# Tuning a minibinder against a Panacea domain protein

The target is the antitoxin SocA-like Panacea domain-containing protein from Cyanophyceae.

Target sequence: MSHQPNIKRISEVIALILRLMGGYIFAKTKLVKIVYLLDVIQARQGNKNFSTAIYKSYYYGPYSDDIDDAINLLTDFGYVEIGQESRFDGNTYYTFTLKDTPCFGELSQKEKNDISQDISQFRDIKLKQILEVVYSTKEYDNTQFGEEVKL

Starting binder sequence: NDDDDEDDFLFDEMLEEIIMELALKFASYEGEFDFDTPAHQNMAKSFIRKNFPSLSESQIADVVSAFKVYSKSAPFKHYRRIKLAEKALANQ

Predicted complex (target, then binder):
Amino acid sequence: MSHQPNIKRISEVIALILRLMGGYIFAKTKLVKIVYLLDVIQARQGNKNFSTAIYKSYYYGPYSDDIDDAINLLTDFGYVEIGQESRFDGNTYYTFTLKDTPCFGELSQKEKNDISQDISQFRDIKLKQILEVVYSTKEYDNTQFGEEVKL
Amino acid sequence: NDDDDEDDFLFDEMLEEIIMELALKFASYEGEFDFDTPAHQNMAKSFIRKNFPSLSESQIADVVSAFKVYSKSAPFKHYRRIKLAEKALANQ
């Protein structure tokens, strides 16, 4: 609501998550939900606005335009390469390959360790299970449709 | 298949789309709505089989399970109230 997103910081968070998750293919849908859950976990520990991304509720849960902006920054600077694949129904989906790790200085070593610890629990979990957790968070469940999720 | 991650990846991209389609379908459903009931789950399964025929029964079960949790959330209930009110006004 009153804070401004820090796109460079969100970019560093995303790049680290991509690296920890395998570094070469990562569905945007899953990425958004993992960043959301990271922000929820950190906020519950007192680290509010950890990534600085702003989330709104929509048809399929929380989403953030700030994550799109961060992906664009990573792509524009060559840290991430976007690929396209055809889906079964002829539509496209996007893949992400980490080419290099940005160093904008936005994350401390402690924060990188916190991300690594938090993300380890999602490594072997299917998106379906991640979505069930996302929909069950009080932060999301306290939000009316179309409104900002308060972390 | 050499890489199960590729199949999971394609399904993951479809999963949110299917959740959105179910949300649109059931937000306007007139009458008592409780996705714990077999009748409503079967309606969702039939819709998914028709509109996303490439999905396995296990994948359809995953969609239904995720939507069950989503359908109980306050944002969906609020969205449903809005859509029902719009429908009632259009029927005047």

All structures and outcomes here come from computational prediction, not from measurement.

## Step 1: Met20 to Glu, Tyr29 to Gln

In the starting binder, Met20 on helix 1 rests against target Tyr59, while loop residue Tyr29 makes no steady contact. Which is predicted to bind more tightly, this variant or the reference, meaning the best design so far?

The reference does, so the starting design stays. Glu20 still meets target Tyr59, and Gln29 stays clear. A charged group may suit that aromatic ring less than methionine does, though either replacement could be responsible.

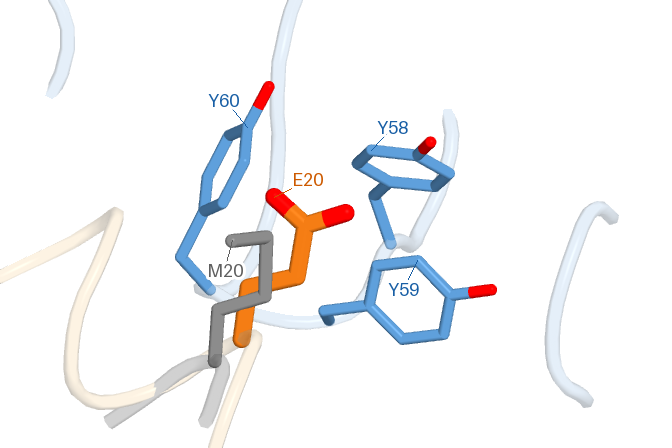
Met20 to Glu, with the old side chain gray, the new one orange, and target Tyr58, Tyr59 and Tyr60 blue. Here and below, any dashes link polar atoms that lie close in one sampled model; only those that persist from model to model count as bonds in the text.

## Step 2: Glu6 to Leu, Leu24 to Lys

On helix 1, binder Glu6 has no regular partner and Leu24 touches target Tyr59. What are these replacements likely to do to binding?

Likely nothing, and neither is kept. Leu6 finds no partner either, and Lys24 still lies against target Tyr59, perhaps because its hydrocarbon stem can stand in for leucine.

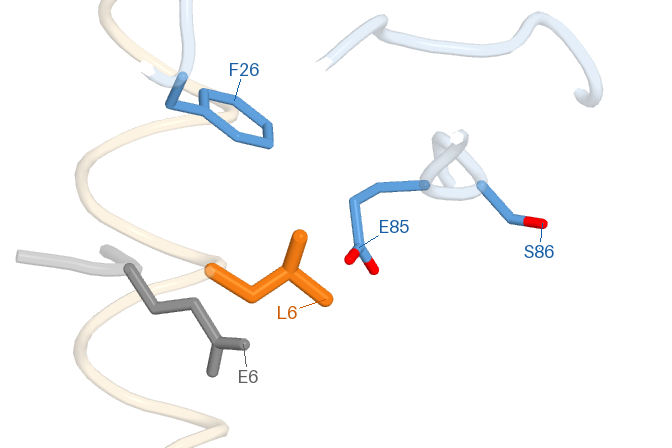
Glu6 to Leu, shown with target Phe26, Glu85 and Ser86.

## Step 3: Leu10 to Tyr, Ser54 to Ile

Binder Leu10 on helix 1 contacts target Tyr93, and Ser54 sits in a loop off the interface. Is this variant predicted to improve on the reference?

No, it is roughly equal and is set aside. Tyr10 reaches target Arg87 as well as Tyr93, and Ile54 grazes target Phe88. The extra contact brings no evident gain.

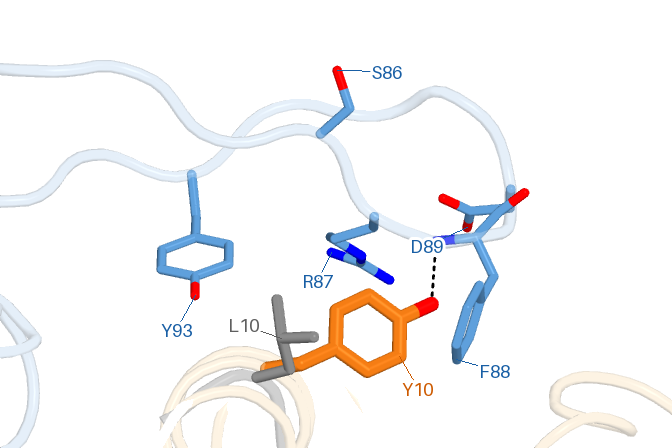
Leu10 to Tyr, shown with target Arg87, Phe88 and Tyr93.

## Step 4: Glu17 to Tyr, Pro75 to Ile

Binder Glu17 on helix 1 has no lasting contact, whereas Pro75 on helix 4 nestles against target Ser57, Tyr140 and Asp141. Do the replacements leave predicted binding better or worse?

Far worse, and the reference stays. The binder can no longer be placed reliably, so there are no new contacts to read. Proline's rigid ring may help position helix 4, but Tyr17 could also be the cause.

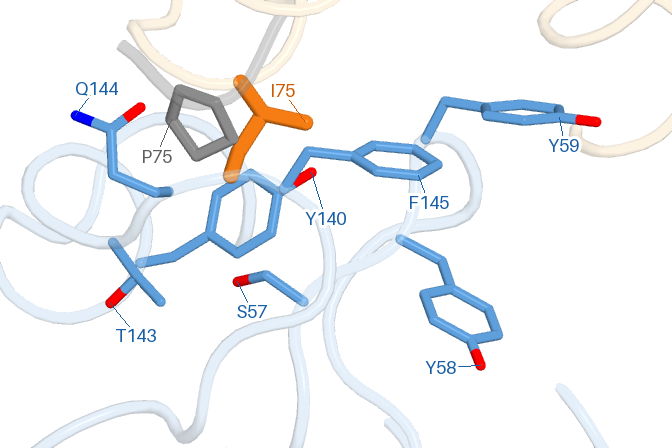
Pro75 to Ile, shown with target Ser57, Tyr59, Tyr140 and Phe145.

## Step 5: Met14 to Tyr, Tyr79 to Asp

Binder Met14 on helix 1 has no steady partner, and Tyr79 on helix 4 lies against target Tyr59 and Phe145. Is this variant expected to be a stronger binder than the reference?

No, weaker, so it is dropped. Asp79 keeps target Phe145 but loses Tyr59. New hydrogen bonds, including one from Tyr14 to target Asn91, do not rescue the design. A short, charged side chain is probably a poor match for this aromatic patch.

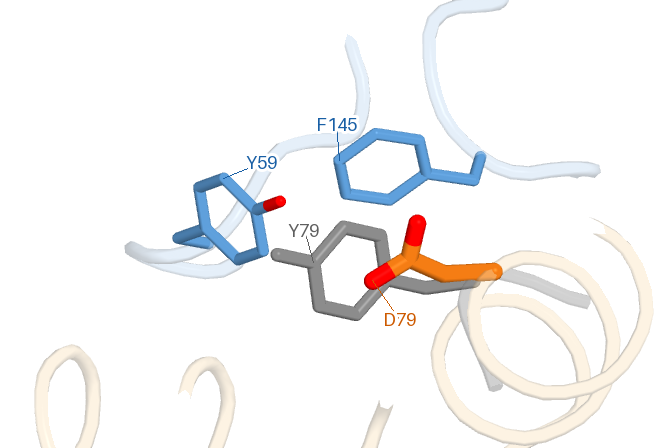
Tyr79 to Asp, shown with target Tyr59 and Phe145.

## Step 6: Ala74 to Thr, Tyr79 to Leu

On helix 4, binder Ala74 touches target Asp141 and hydrogen-bonds to it through its own backbone, while Tyr79 meets target Tyr59 and Phe145. What consequence do these replacements have for binding?

Predicted binding becomes far stronger, and this variant is the new reference. Thr74 keeps the backbone bond and adds hydrogen bonds to the backbone and side chain of target Asp141. Leu79 retains both aromatic partners, and binder Tyr70 gains contacts with target Tyr58 and Tyr140. Threonine's hydroxyl plausibly anchors the helix while leucine preserves nonpolar packing, but the credit belongs to the pair.

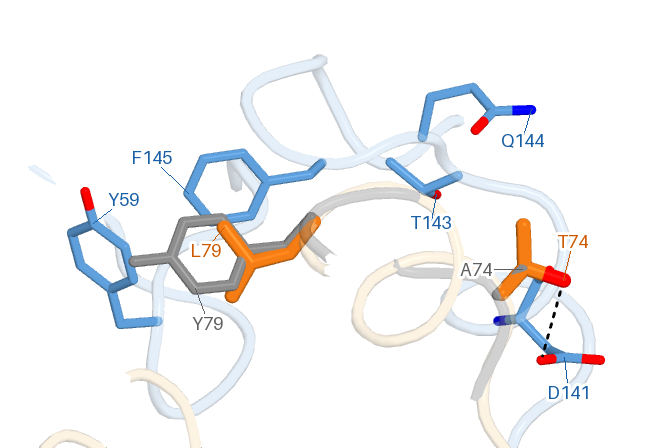
Ala74 to Thr and Tyr79 to Leu, shown with target Tyr59, Asp141 and Phe145.

## Step 7: Asp7 to Glu, Glu16 to Arg

On helix 1, binder Asp7 forms a salt bridge with target Arg87. Binder Glu16 forms another with target Lys33, hydrogen-bonds to target Thr29 and touches target Tyr60. Which is modelled as binding more tightly, the variant or the reference?

The reference, by a wide margin, so it stays. Glu7 loses its partner, and Arg16 keeps only target Tyr60. A positive charge near target Lys33 probably turns attraction into repulsion, and the loss at position 7 may add to the cost.

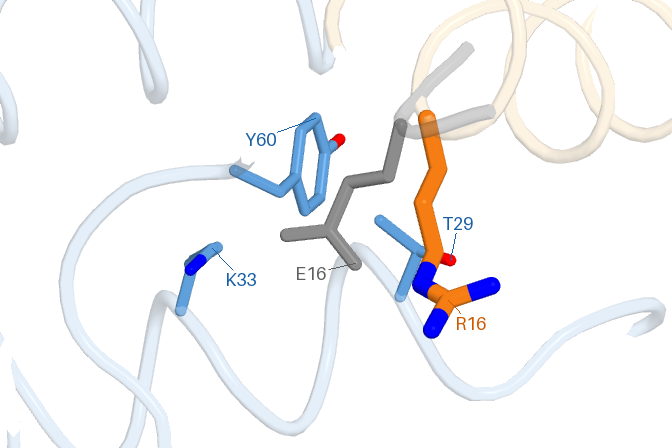
Glu16 to Arg, shown with target Thr29, Lys33 and Tyr60.

## Step 8: Glu16 to Asp, Ala23 to Ser

Binder Glu16 engages target Thr29, Lys33 and Tyr60, while Ala23, further along helix 1, just brushes target Tyr59. What is this pair likely to do to binding?

Likely diminish it, and neither replacement is kept. Asp16 preserves the salt bridge but loses the hydrogen bond to target Thr29, while Ser23 gains one to the backbone of target Tyr59. Reach may matter as well as charge at position 16, although serine could carry its own cost.

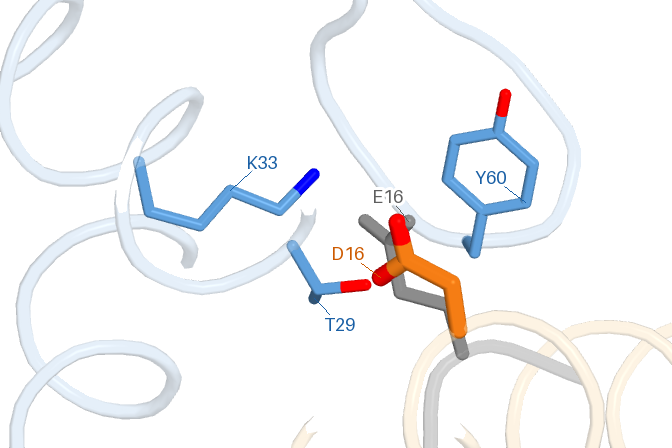
Glu16 to Asp, shown with target Thr29, Lys33 and Tyr60.

## Step 9: Thr74 to His, Pro75 to Arg

Binder Thr74 hydrogen-bonds to target Asp141, and Pro75 rests on target Tyr140. Is the variant predicted to be an improvement?

No, it is a large setback and is discarded. The binder's position becomes too uncertain for contacts to explain the result. Bulky side chains may not fit here, and the threonine hydroxyl and proline ring are both gone.

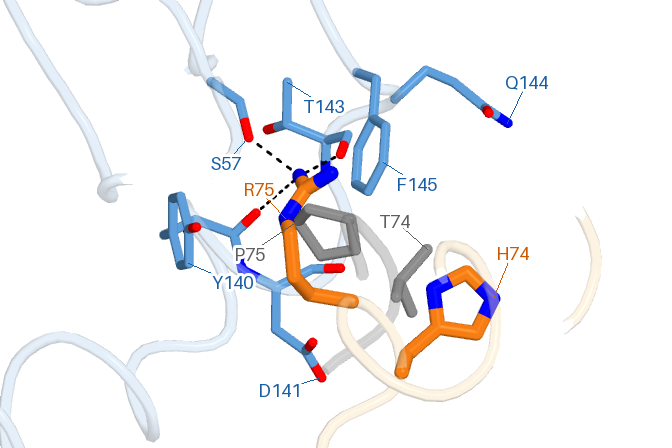
Thr74 to His and Pro75 to Arg, shown with target Ser57, Tyr140 and Asp141.

## Step 10: Glu13 to Asp, Ala66 to Val

Binder Glu13 on helix 1 touches target Tyr93, and the backbone of Ala66 on helix 3 hydrogen-bonds to target Glu132. Is computed binding better or worse after these replacements?

Better, and both join the reference. Val66 trades the hydrogen bond for packing against target Lys128, Leu131, Glu132 and Tyr135, while Asp13 only skims target Ala27 and Thr92. Valine probably fills space that alanine leaves along the target helix, though its effect is not isolated.

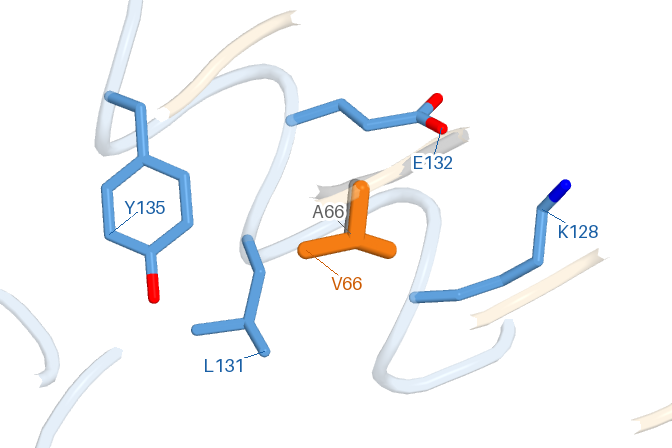
Ala66 to Val, shown with target Lys128, Leu131, Glu132 and Tyr135.

## Step 11: Asp13 to Leu, His78 to Ile

Binder Asp13 lightly touches target Ala27 and Thr92. Binder His78 on helix 4 lies against target Gln144 and Phe145, hydrogen-bonding to the former and to the latter's backbone. Is the variant a stronger predicted binder?

No, much weaker, and the reference holds. Leu13 gains packing with target Phe26, Ala27 and Tyr93, but Ile78 retains only a nonpolar contact with target Phe145. Isoleucine's side chain cannot hydrogen-bond, which may explain the decline, though Leu13 cannot be ruled out.

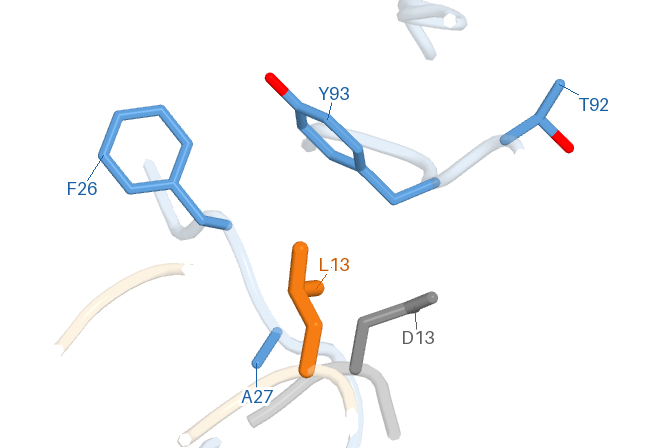
Asp13 to Leu, shown with target Phe26, Ala27, Thr92 and Tyr93.

## Step 12: Phe9 to Arg, Thr74 to Leu

Binder Phe9 on helix 1 sits against target Phe26 and Tyr93, and Thr74 hydrogen-bonds to target Asp141. What consequence does this pair have for binding?

Predicted binding becomes weaker, so the pair is dropped. Arg9 keeps only target Phe26. Leu74 retains its backbone bond to target Asp141, but its side chain shifts to target Asn142 and Thr143. The missing hydroxyl is a likely cause, and the charge at position 9 may contribute.

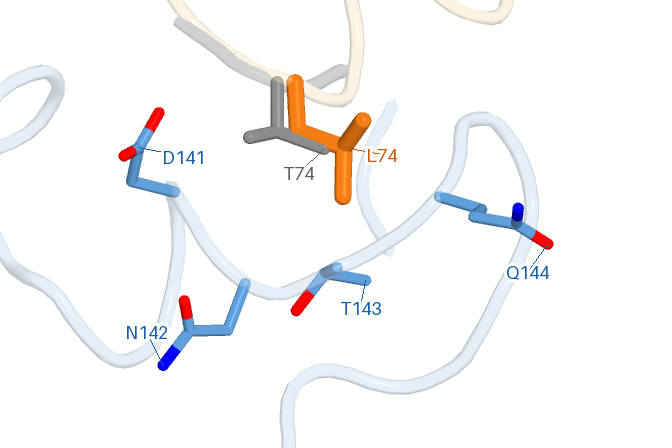
Thr74 to Leu, shown with target Asp141, Asn142, Thr143 and Gln144.

## Step 13: Asp4 to Glu, Glu6 to Leu

Near the binder's N-terminus, Asp4 has no steady contact and Glu6 grazes target Tyr93. Which is expected to bind more tightly, the variant or the reference?

Neither; they look equivalent, and the reference stays. Glu4 remains free and Leu6 is just as loosely engaged, suggesting that these positions contribute little.

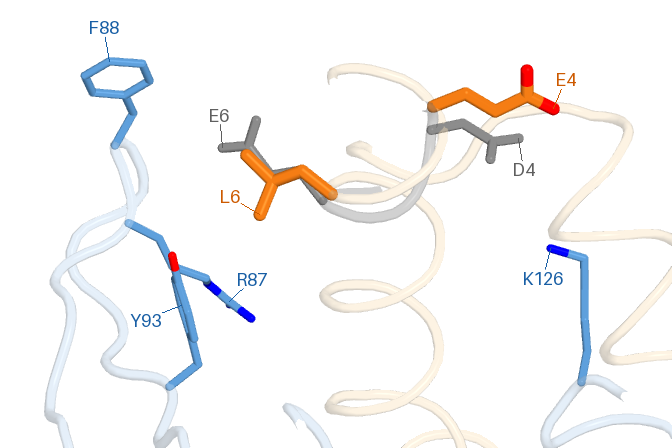
Asp4 to Glu and Glu6 to Leu, shown with target Arg87, Phe88, Tyr93 and Lys126.

## Step 14: Val69 to Gln, Thr74 to Leu

Binder Val69 on helix 3 presses against target Glu132 and Tyr135, while Thr74 holds target Asp141. What are these replacements likely to do to binding?

Likely diminish it greatly, so neither is kept. Gln69 retains both partners and adds a hydrogen bond to the backbone of target Glu132. Leu74 again lacks the hydroxyl's bonds, and binder Tyr70 loses its packing with target Tyr59. The decline exceeds that of step 12, hinting that a longer, polar residue at position 69 adds a penalty.

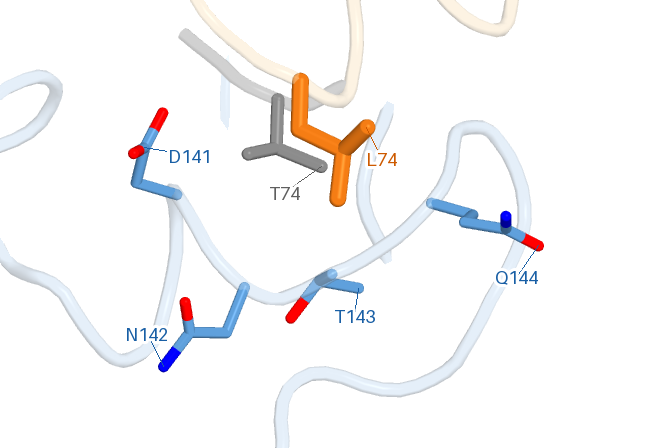
Thr74 to Leu, shown with target Asp141, Asn142, Thr143 and Gln144.

## Step 15: Asp4 to Glu, Phe9 to Gly

Binder Asp4 lies off the interface, and Phe9 contacts target Phe26 and Tyr93. Is this variant predicted to improve on the reference?

No, it is roughly equal and is not kept. Gly9 only brushes target Phe26 and Ala27. Losing a whole ring has no clear cost, so that aromatic contact appears dispensable.

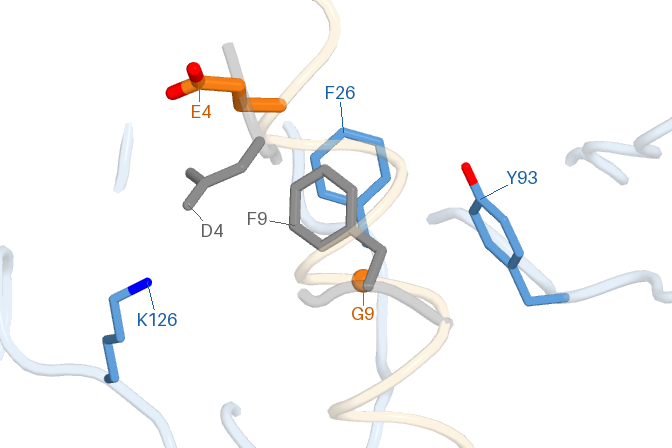
Asp4 to Glu and Phe9 to Gly, shown with target Phe26, Tyr93 and Lys126.

## Step 16: Glu6 to Leu, His78 to Ser

Binder Glu6 skims target Tyr93, and His78 hydrogen-bonds to target Gln144 and the backbone of target Phe145. Do these replacements leave predicted binding better or worse?

Neither; it looks about equal, and the reference stays. Leu6 remains marginal. Ser78 still touches target Gln144 and keeps the bond to the Phe145 backbone. Since Ile78 loses that bond in step 11, hydrogen bonding may matter more than size here.

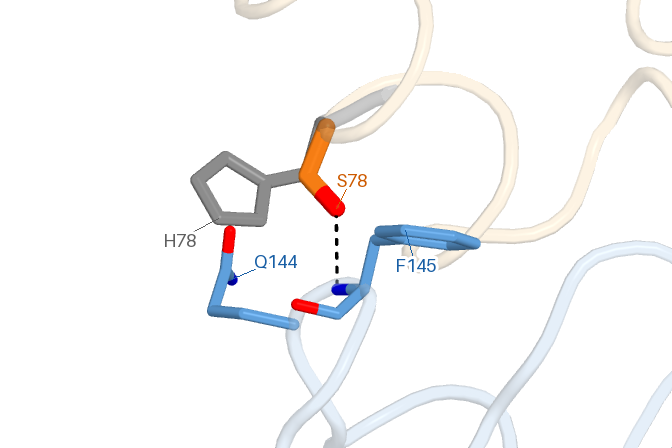
His78 to Ser, shown with target Gln144 and Phe145.

## Step 17: Phe9 to Leu, Lys72 to Gly

Binder Phe9 meets target Phe26 and Tyr93, while Lys72 on helix 3 scarcely reaches target Asp141. Is the variant expected to bind more strongly than the reference?

No, it is equivalent and is set aside. Leu9 keeps both aromatic partners, and Gly72 stays at the fringe. Neither original side chain seems essential.

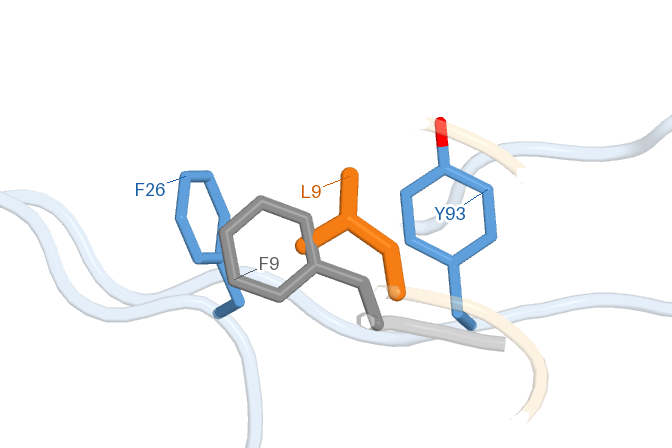
Phe9 to Leu, shown with target Phe26 and Tyr93.

## The best design and what the target favors

The best design comes from step 10 and is predicted to bind far better than the start. It carries Glu13 to Asp, Ala66 to Val, Ala74 to Thr and Tyr79 to Leu.

Final binder sequence: NDDDDEDDFLFDDMLEEIIMELALKFASYEGEFDFDTPAHQNMAKSFIRKNFPSLSESQIADVVSVFKVYSKSTPFKHLRRIKLAEKALANQ

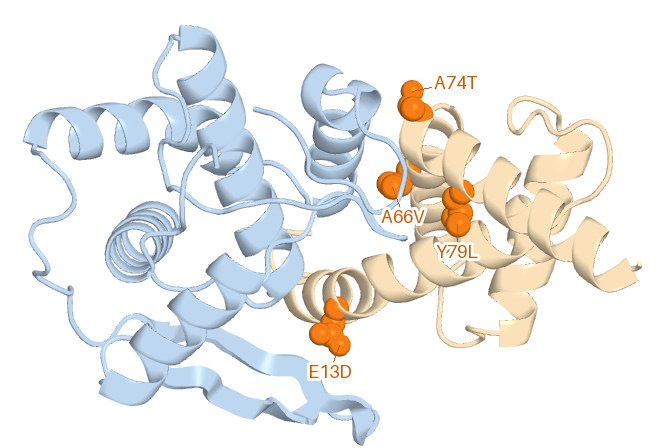
The final complex, with the target pale blue, the binder pale orange and the side chains that differ from the start as orange spheres.

Because the replacements come in pairs, preferences at single positions are inferences. On binder helix 4, the predictions favor threonine at 74 to hydrogen-bond with target Asp141, and proline at 75 against target Tyr140. Position 78 suits histidine or serine, bonded to the backbone of target Phe145, and position 79 suits a nonpolar residue such as leucine against target Tyr59 and Phe145.

On helix 3, they favor compact, nonpolar valines at 66 and 69, facing target Glu132 and Tyr135. On helix 1, they favor glutamate at 16, which reaches both target Lys33 and Thr29. Binder positions 4, 6, 9, 10, 24, 54 and 72 tolerate at least some change.

The predictions argue against a positive or shorter side chain at 16, acids at 20 or 79 beside target Tyr59, bulky residues at 74 and 75, glutamine at 69, and a side chain at 78 that cannot hydrogen-bond.